The target was nicotine blue oxidoreductase from Mycobacteriales, possibly a single domain of the enzyme.

Target sequence: MSVSGVLLAAGAGARYGQPKVDAEGGRWLRLAVSALHDGGCGDVVVVLGAAVVDVPQPARAVVAERWADGVSASVRAGLLALPATTEYAVLTTVDTPDIGAAAVRRVLAAARSSDSGLARARYGQRPGHPVVIARRHWPQLLEVLSGDEGAGPFLRARDDVIAVDCGDLGSGIDFDER

Starting minibinder sequence: MSESDDLLTEAELEEARRALSAKGGGPRTAERLYKLAVKVLYRSFESDDPEEAERLWALAREIVAARDRILAAQ

Backbone model:
């Protein structure tokens, strides 16, 4: 069963003061790639934009040329870079360095055991990453992607997304300011 | 069910081929190309032939790349 990770790393990091792909000398990027790979993703795609950097093995990079339009452009670029044989996409962000492989494994397992093939990490009452989306939903997600929205609106419109409690595994908070 | 649902129309195929040529156009052309790419993706997922499914997946990617080039030229 083929699982690909999509790491959203295209943002400029304006409030953080630099692109988060460069945060702590690239440590956030390395942590996020490891979380996806060790969490079960045999293919890891890093979506770059504002800063284009070398990505750590075993990941490969794609550049979202339209990154400045908003997060939707990054999600689109990441999903379309995946192999046609990928059955699940795991979406996460470089912005949450405290989210590791255990959260990825838990949410992926929930999606794989569900009828919907859709699961999302929850931290307390707040939904967050990782997000797991079975391949059969990608055309509809791509159709509705718009502006600075990622998969959130698509998931919120559904009643069959499995909410997976990950509060014991991390905060899930985007580190948007230094 | 129907066999027509498994195939792109000839007009849609022609538009996809023009998209790969990437010659000019504006935001309305880019929007049309994106809608076409999504239709190609739905067909890819409905195909029972793995080679056709992969070919359609690749075509959709190329259409989106052409759309992005049009937007960049604006």
């Amino acid at each position: 069963m083929s699982v690909s990770g999509v790491l959203l790393a295209a943002g400029a990091g304006a409030r953080y003061g630099q692109p988060k792909v460069d945060a702590e000398g690239g440590r956030w990027l390395r942590l996020a790639v490891s979380a996806l790979h060790d969490g079960g993703c045999g293919d890891v795609v890093v979506v770059l934009g504002a800063a284009v950097v070398d990505v750590p093995q075993p990941a490969r990079a794609v550049v979202a040329e339209r990154w400045a339009d908003g997060v939707s452009a990054s999600v689109r670029a990441g999903l379309l870079a995946l192999p046609a044989t990928t059955e699940y996409a795991v979406l996460t962000t470089v912005d949450t360095p405290d989210i590791g492989a255990a959260a990825v494994r838990r949410v992926l397992a929930a999606a794989r055991s569900s009828d919907s093939g859709l699961a999302r990490a929850r931290y307390g009452q707040r939904p967050g990453h990782p997000v797991v989306i079975a391949r059969r939903h990608w055309p509809q997600l791509l159709e509705v992607l718009s502006g600075d929205e990622g998969a959130g609106p698509f998931l919120r419109a559904r009643d069959d997304v499995i909410a997976v409690d990950c509060g014991d595994l991390g905060s899930g908070i985007d580190f948007d300011e230094r | 069910m129907s066999e027509s649902d498994d195939l792109l129309t000839e007009a849609e195929l022609e538009e996809a081929r023009r998209a790969l040529s990437a010659k000019g156009g504006g935001p309305r052309t880019a929007e049309r190309l994106y809608k076409l790419a999504v239709k190609v993706l739905y067909r890819s997922f409905e195909s029972d032939d793995p080679e056709e499914a992969e070919r359609l997946w690749a075509l959709a990617r190329e259409i989106v790349a052409a759309r992005d080039r049009i937007l960049a030229a604006q």

All structures and effects described here came from computational prediction, not measurement, and real binding may differ.

The predicted affinity conferred by A72N exceeded that of the starting design. Position 72 lies in the binder's third helix, close to the C-terminus, where alanine had only grazed R66 in a loop of the target. Asparagine reached far enough to form a hydrogen bond with that arginine, while elsewhere the binder's F45 lost its packing against target P139. The gain plausibly came from placing a polar amide beside a charged loop to which a methyl group had little to offer. The A72N mutant became the incumbent.

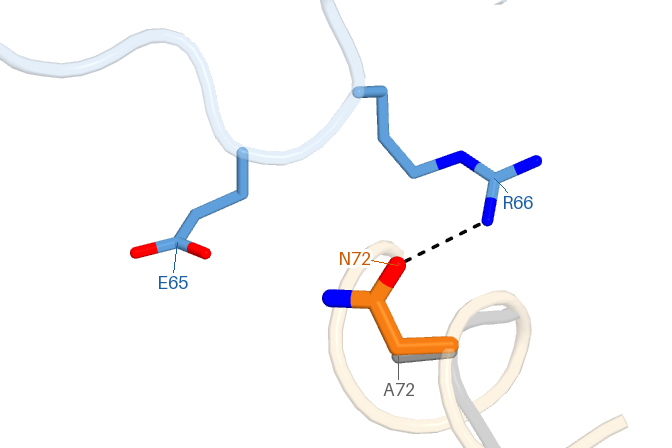
The A72N mutation beside target E65 and R66, with the old side chain in gray, the new one in orange and target residues in blue. These views use one predicted model apiece and draw its polar contacts as dashes; some don't hold up in repeat predictions, and the text doesn't count them.

When W57Y was modeled, the stability of the complex was essentially unaffected. The tryptophan, in the third helix, had packed against target L80, A84, R135 and W138 and formed a hydrogen bond to the backbone of L82. Tyrosine kept the A84 contact and the bond to L82, and added a bond to the backbone of L79, but gave up the remaining packing. Nearby, binder F45 shifted from target R136 to W138 and P139, and binder E54 lost contact with A84. The new interactions may have compensated for the smaller ring. The incumbent retained W57.

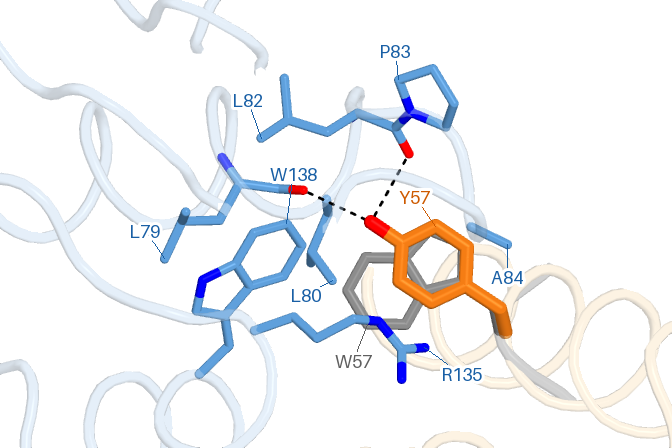
The W57Y mutation with target L79, L80, L82, P83, A84, R135 and W138.

L71V pushed predicted binding sharply downward. Leucine at this position, near the end of the third helix, packed against target R66, and valine did the same, so the contacts did not explain the loss. Valine is shorter and branches at its β-carbon, which makes it less favorable in a helix, and it might therefore have disturbed the segment facing the target loop. The mutation was discarded.

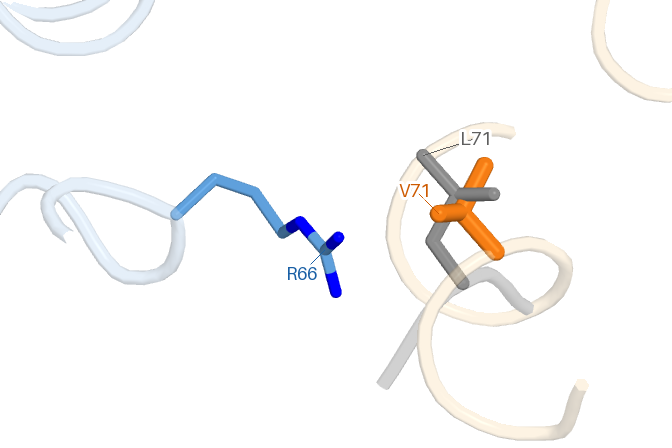
The L71V mutation beside target R66.

The S44E mutant was predicted to bind the target better than the incumbent. Serine, in the binder's second helix, had made only marginal contact with target R135, whereas the longer, negatively charged glutamate formed a salt bridge with it. Binder W57 also gained packing against target L79, while binder L41 and E54 lost their contacts with L80 and A84, respectively. Pairing the arginine with an opposite charge was the most likely source of the improvement. S44E was carried forward alongside A72N.

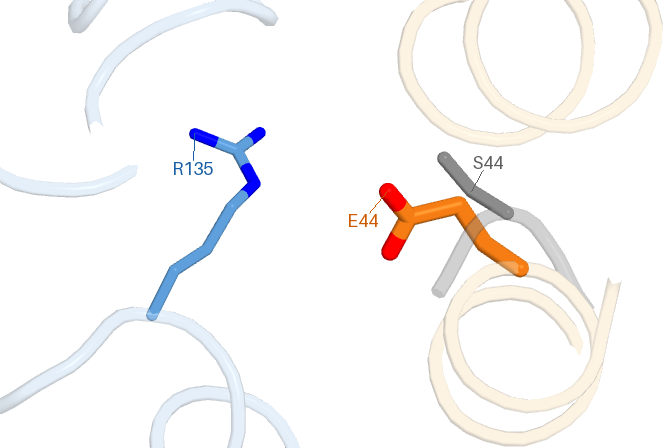
The S44E mutation beside target R135.

The computed affinity conferred by S2K roughly equaled that of the incumbent. Position 2 lies in the loop at the binder's N-terminus, and neither serine nor lysine made any persistent contact with the target. The added positive charge apparently had no partner to attract or repel, and the incumbent was left unchanged.

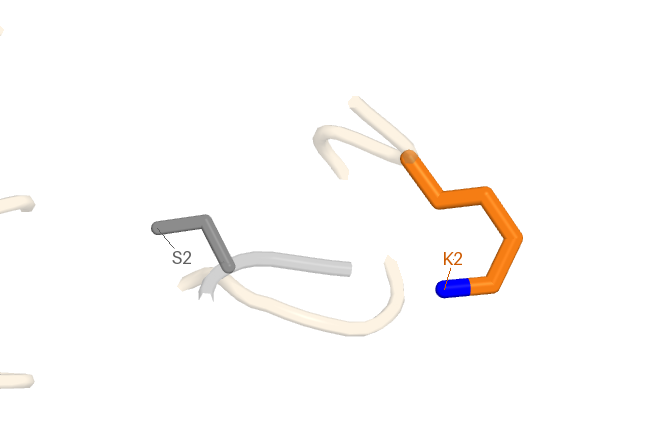
The S2K mutation, with the earlier binder superimposed on the new pose and no target residue near enough to be drawn.

When D68W was modeled, the complex was strongly destabilized. The aspartate, in the third helix, had only brushed target R66, yet with tryptophan in its place the binder could not be positioned on the target with any confidence. No new contacts could therefore be assigned. The mutation both removed a negative charge near an arginine and introduced a much larger side chain, and either change could have been responsible. D68 was retained.

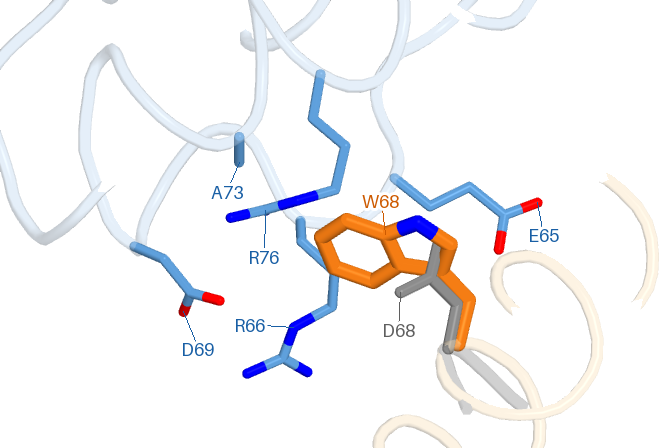
The D68W mutant superimposed on the earlier design's pose, with target E65, R66, D69, A73 and R76.

Y42L drove predicted binding steeply downward. From the second helix, the tyrosine had packed against target P139 and formed a hydrogen bond with E143. Leucine preserved the proline contact but had no hydroxyl to offer the glutamate. The packing of binder W57 on target L79 also disappeared, as did a hydrogen bond from the backbone of binder L71 to target R66. These more distant losses suggested that the tyrosine helped to seat the whole binder, a role that hydrophobic contact alone did not fill. The mutation was not adopted.

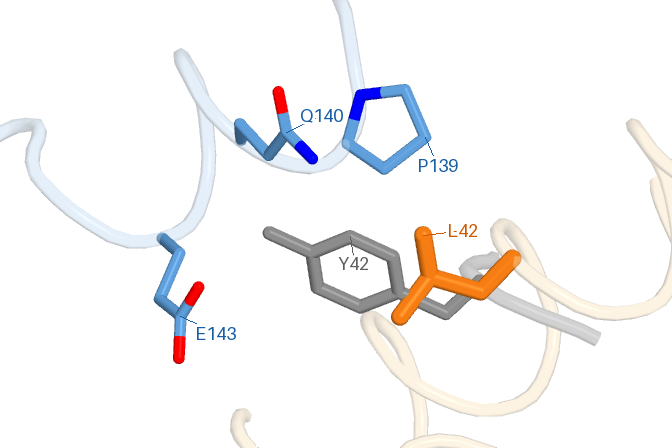
The Y42L mutation with target P139, Q140 and E143.

The Y34F mutant was expected to bind less well than the incumbent. Y34, also in the second helix, had packed against target R76 and L142 and formed hydrogen bonds with R76 and the backbone of L142. Phenylalanine maintained both packing contacts but lost both bonds. Because the two side chains differ only by a hydroxyl, the comparison pointed fairly directly to that group as a contributor at this site. The tyrosine was kept.

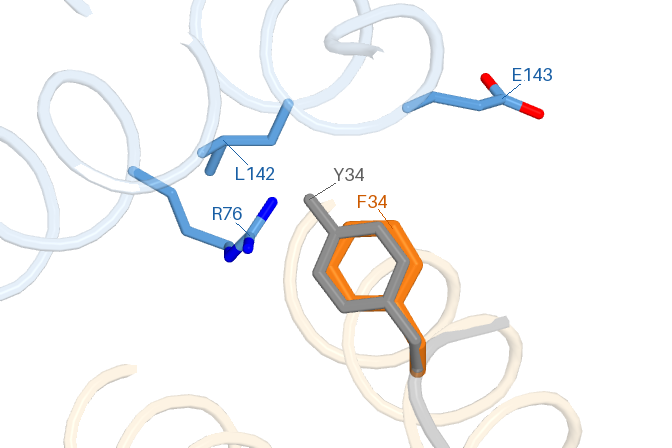
The Y34F mutation with target R76, L142 and E143.

The modeled affinity conferred by Y34W trailed that of the incumbent. Like phenylalanine, tryptophan packed against target R76 and L142 without reproducing either of the tyrosine's hydrogen bonds. Binder L41 gained a contact with L142, and binder N72 lost a hydrogen bond that it made to target E65 in the incumbent. Although the indole ring carries a hydrogen-bond donor, it presumably could not present it where the hydroxyl had been, and extra aromatic surface did not make up the difference. Y34 again remained in place.

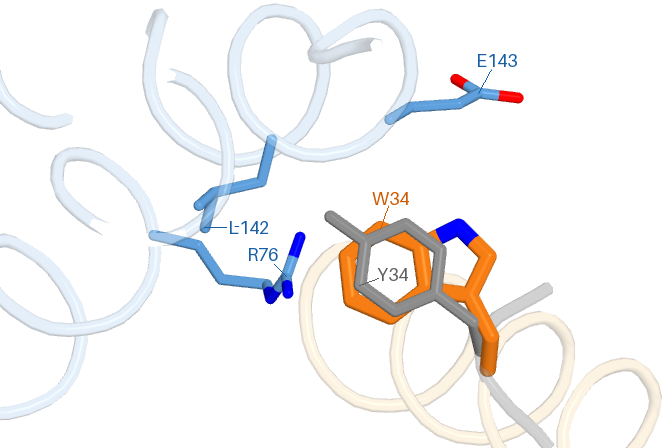
The Y34W mutation with target R76, L142 and E143.

Modeling S2Y left the complex about as stable as before. Unlike the original serine, which had no lasting contact, tyrosine reached from the N-terminal loop to target Q140, packing against it and forming a hydrogen bond. Contacts made by a chain end may be worth little, since a mobile segment must give up freedom to maintain them. The mutation was not carried forward.

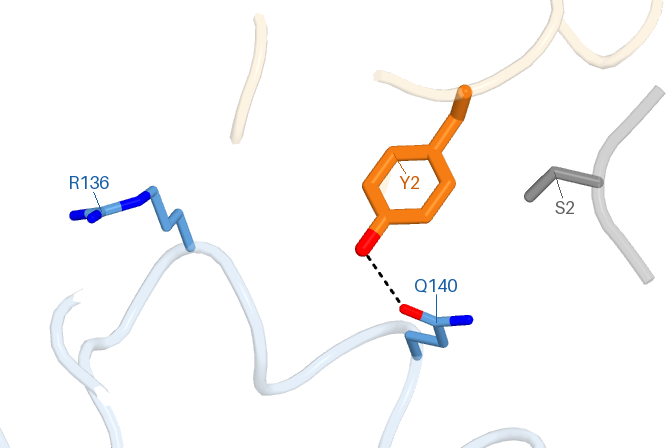
The S2Y mutation with target R136 and Q140, the earlier binder being superimposed on the new pose.

L41V moved predicted binding neither up nor down to any clear degree. Leucine, in the second helix, had packed against target P139, and valine contacted both P139 and L142. Set against this, binder W57 lost its packing on target L79 and R135, and binder N72 lost its bond to E65. A smaller side chain thus appeared sufficient to cover the proline, though it brought no net benefit, and the incumbent kept L41.

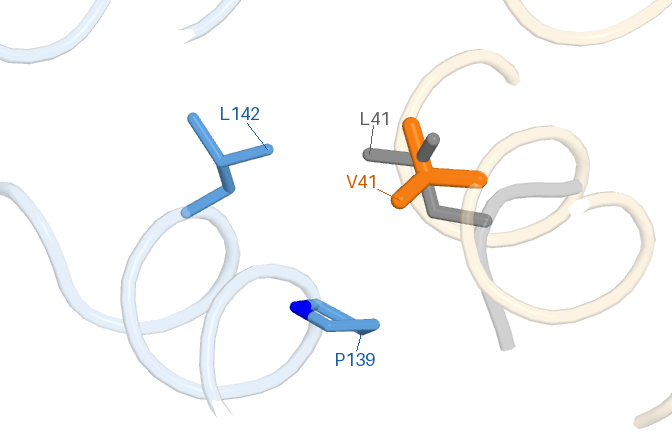
The L41V mutation with target P139 and L142.

The D68Q mutant was predicted to bind far worse than the incumbent. Replacing the aspartate, with its glancing contact to target R66, again left the binder without a reliable placement on the target. Glutamine is polar and much smaller than tryptophan, so extreme bulk could not account for both results. Both replacements, however, were uncharged and longer than aspartate. The position may therefore have needed a negative charge near the target's arginines, a short side chain, or both, and D68 was preserved.

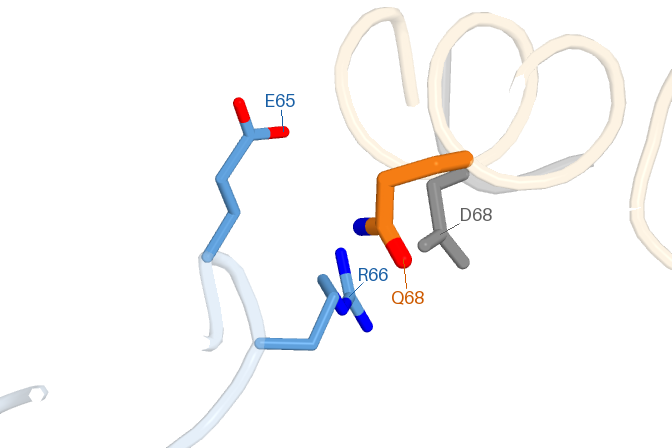
The D68Q mutation with target E65 and R66.

The predicted affinity conferred by L41T approximately matched that of the incumbent. Threonine packed against target P139, as leucine had. Binder V64 gained a contact with target R76, while binder W57 lost its contact with L79 and binder N72 its bond to E65. Taken together with the valine mutant, this suggested that position 41 tolerated a shorter side chain, and even a hydroxyl, while the proline remained covered. The incumbent was unchanged.

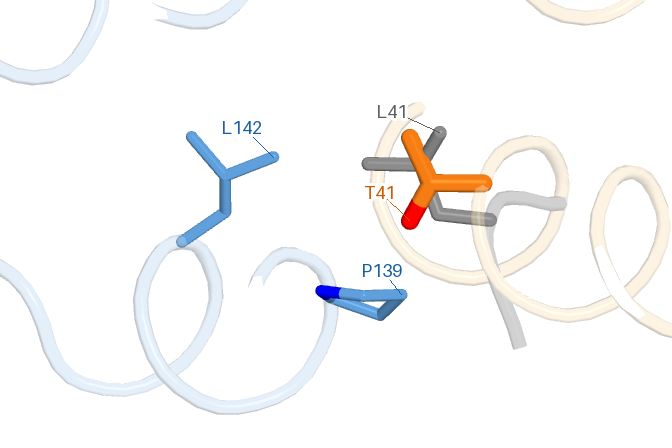
The L41T mutation with target P139 and L142.

When F45V was modeled, the complex was stabilized. In the incumbent, this phenylalanine of the second helix packed only against target R136, whereas valine contacted R135, R136 and P139. The compact hydrophobic side chain seemed to fit better than the ring against the proline and the nonpolar portions of the two arginines. F45V joined A72N and S44E in the new incumbent.

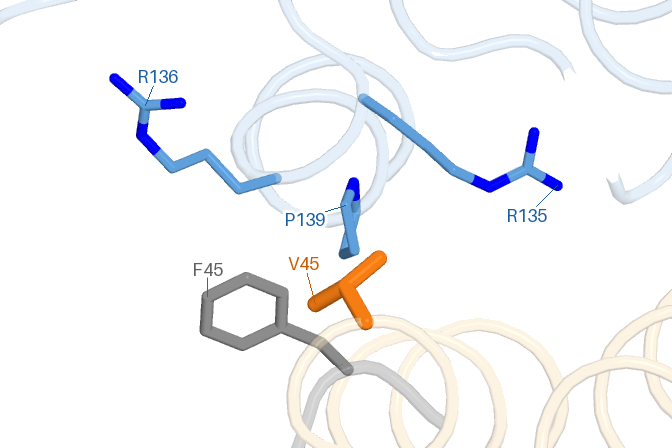
The F45V mutation with target R135, R136 and P139.

V45D pushed computed binding downward. Aspartate kept the contact with target R136 but lost the valine's packing on R135 and P139, and binder Y42 lost a contact with target Q140. Despite the two neighboring arginines, no salt bridge formed. This position apparently favored close nonpolar packing over complementary charge, unlike the adjacent binder position 44. The valine was retained.

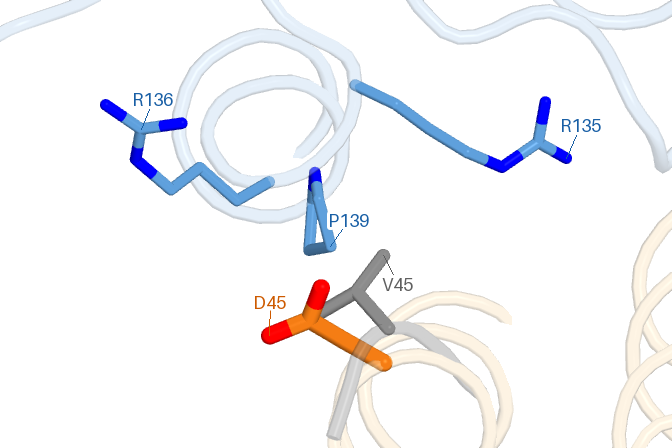
The V45D mutation with target R135, R136 and P139.

The best design overall carried S44E, F45V and A72N. It was predicted to bind far better than the starting design, and its interface was modeled with confidence.

Final sequence: MSESDDLLTEAELEEARRALSAKGGGPRTAERLYKLAVKVLYREVESDDPEEAERLWALAREIVAARDRILNAQ

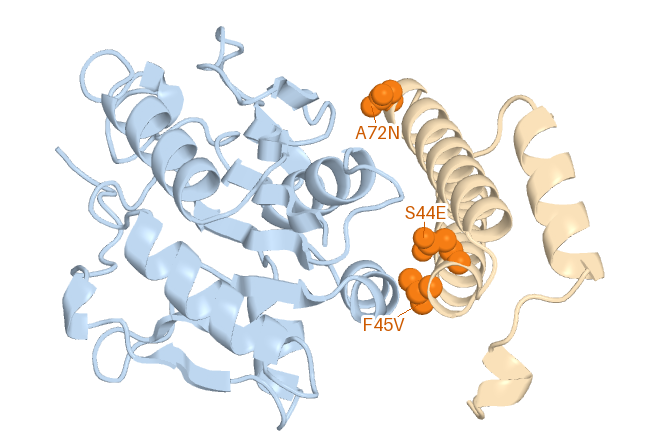
The whole final complex, with the target in pale blue, the binder in pale orange and the side chains that differ from the start as orange spheres.

For this target, the predictions favored a binder that combined close packing with well-placed polar groups. On the second helix, they favored tyrosine at position 34, bonded to target R76 and the backbone of L142, and at position 42, packed on P139 and bonded to E143. They also favored glutamate at 44 to pair with target R135, and a compact hydrophobic residue at 45 against R135, R136 and P139. On the third helix, tryptophan at 57 covered the target surface formed by L79, L80, A84, R135 and W138, although tyrosine served about equally well. Facing the target's E65–R66 loop, the preferred residues were aspartate at 68, leucine at 71 and asparagine at 72. Binder V38, E54, R61 and V64 also contacted the target but were not varied, nor was R67, which lay near the like charge of target R76.

The substitutions tried at binder positions 2 and 41 made little predicted difference. The changes to avoid, by the same predictions, were replacing either interface tyrosine with a side chain lacking its hydroxyl, placing a bulky ring or an aspartate at 45, shortening L71 to valine, and exchanging D68 for a longer, uncharged residue.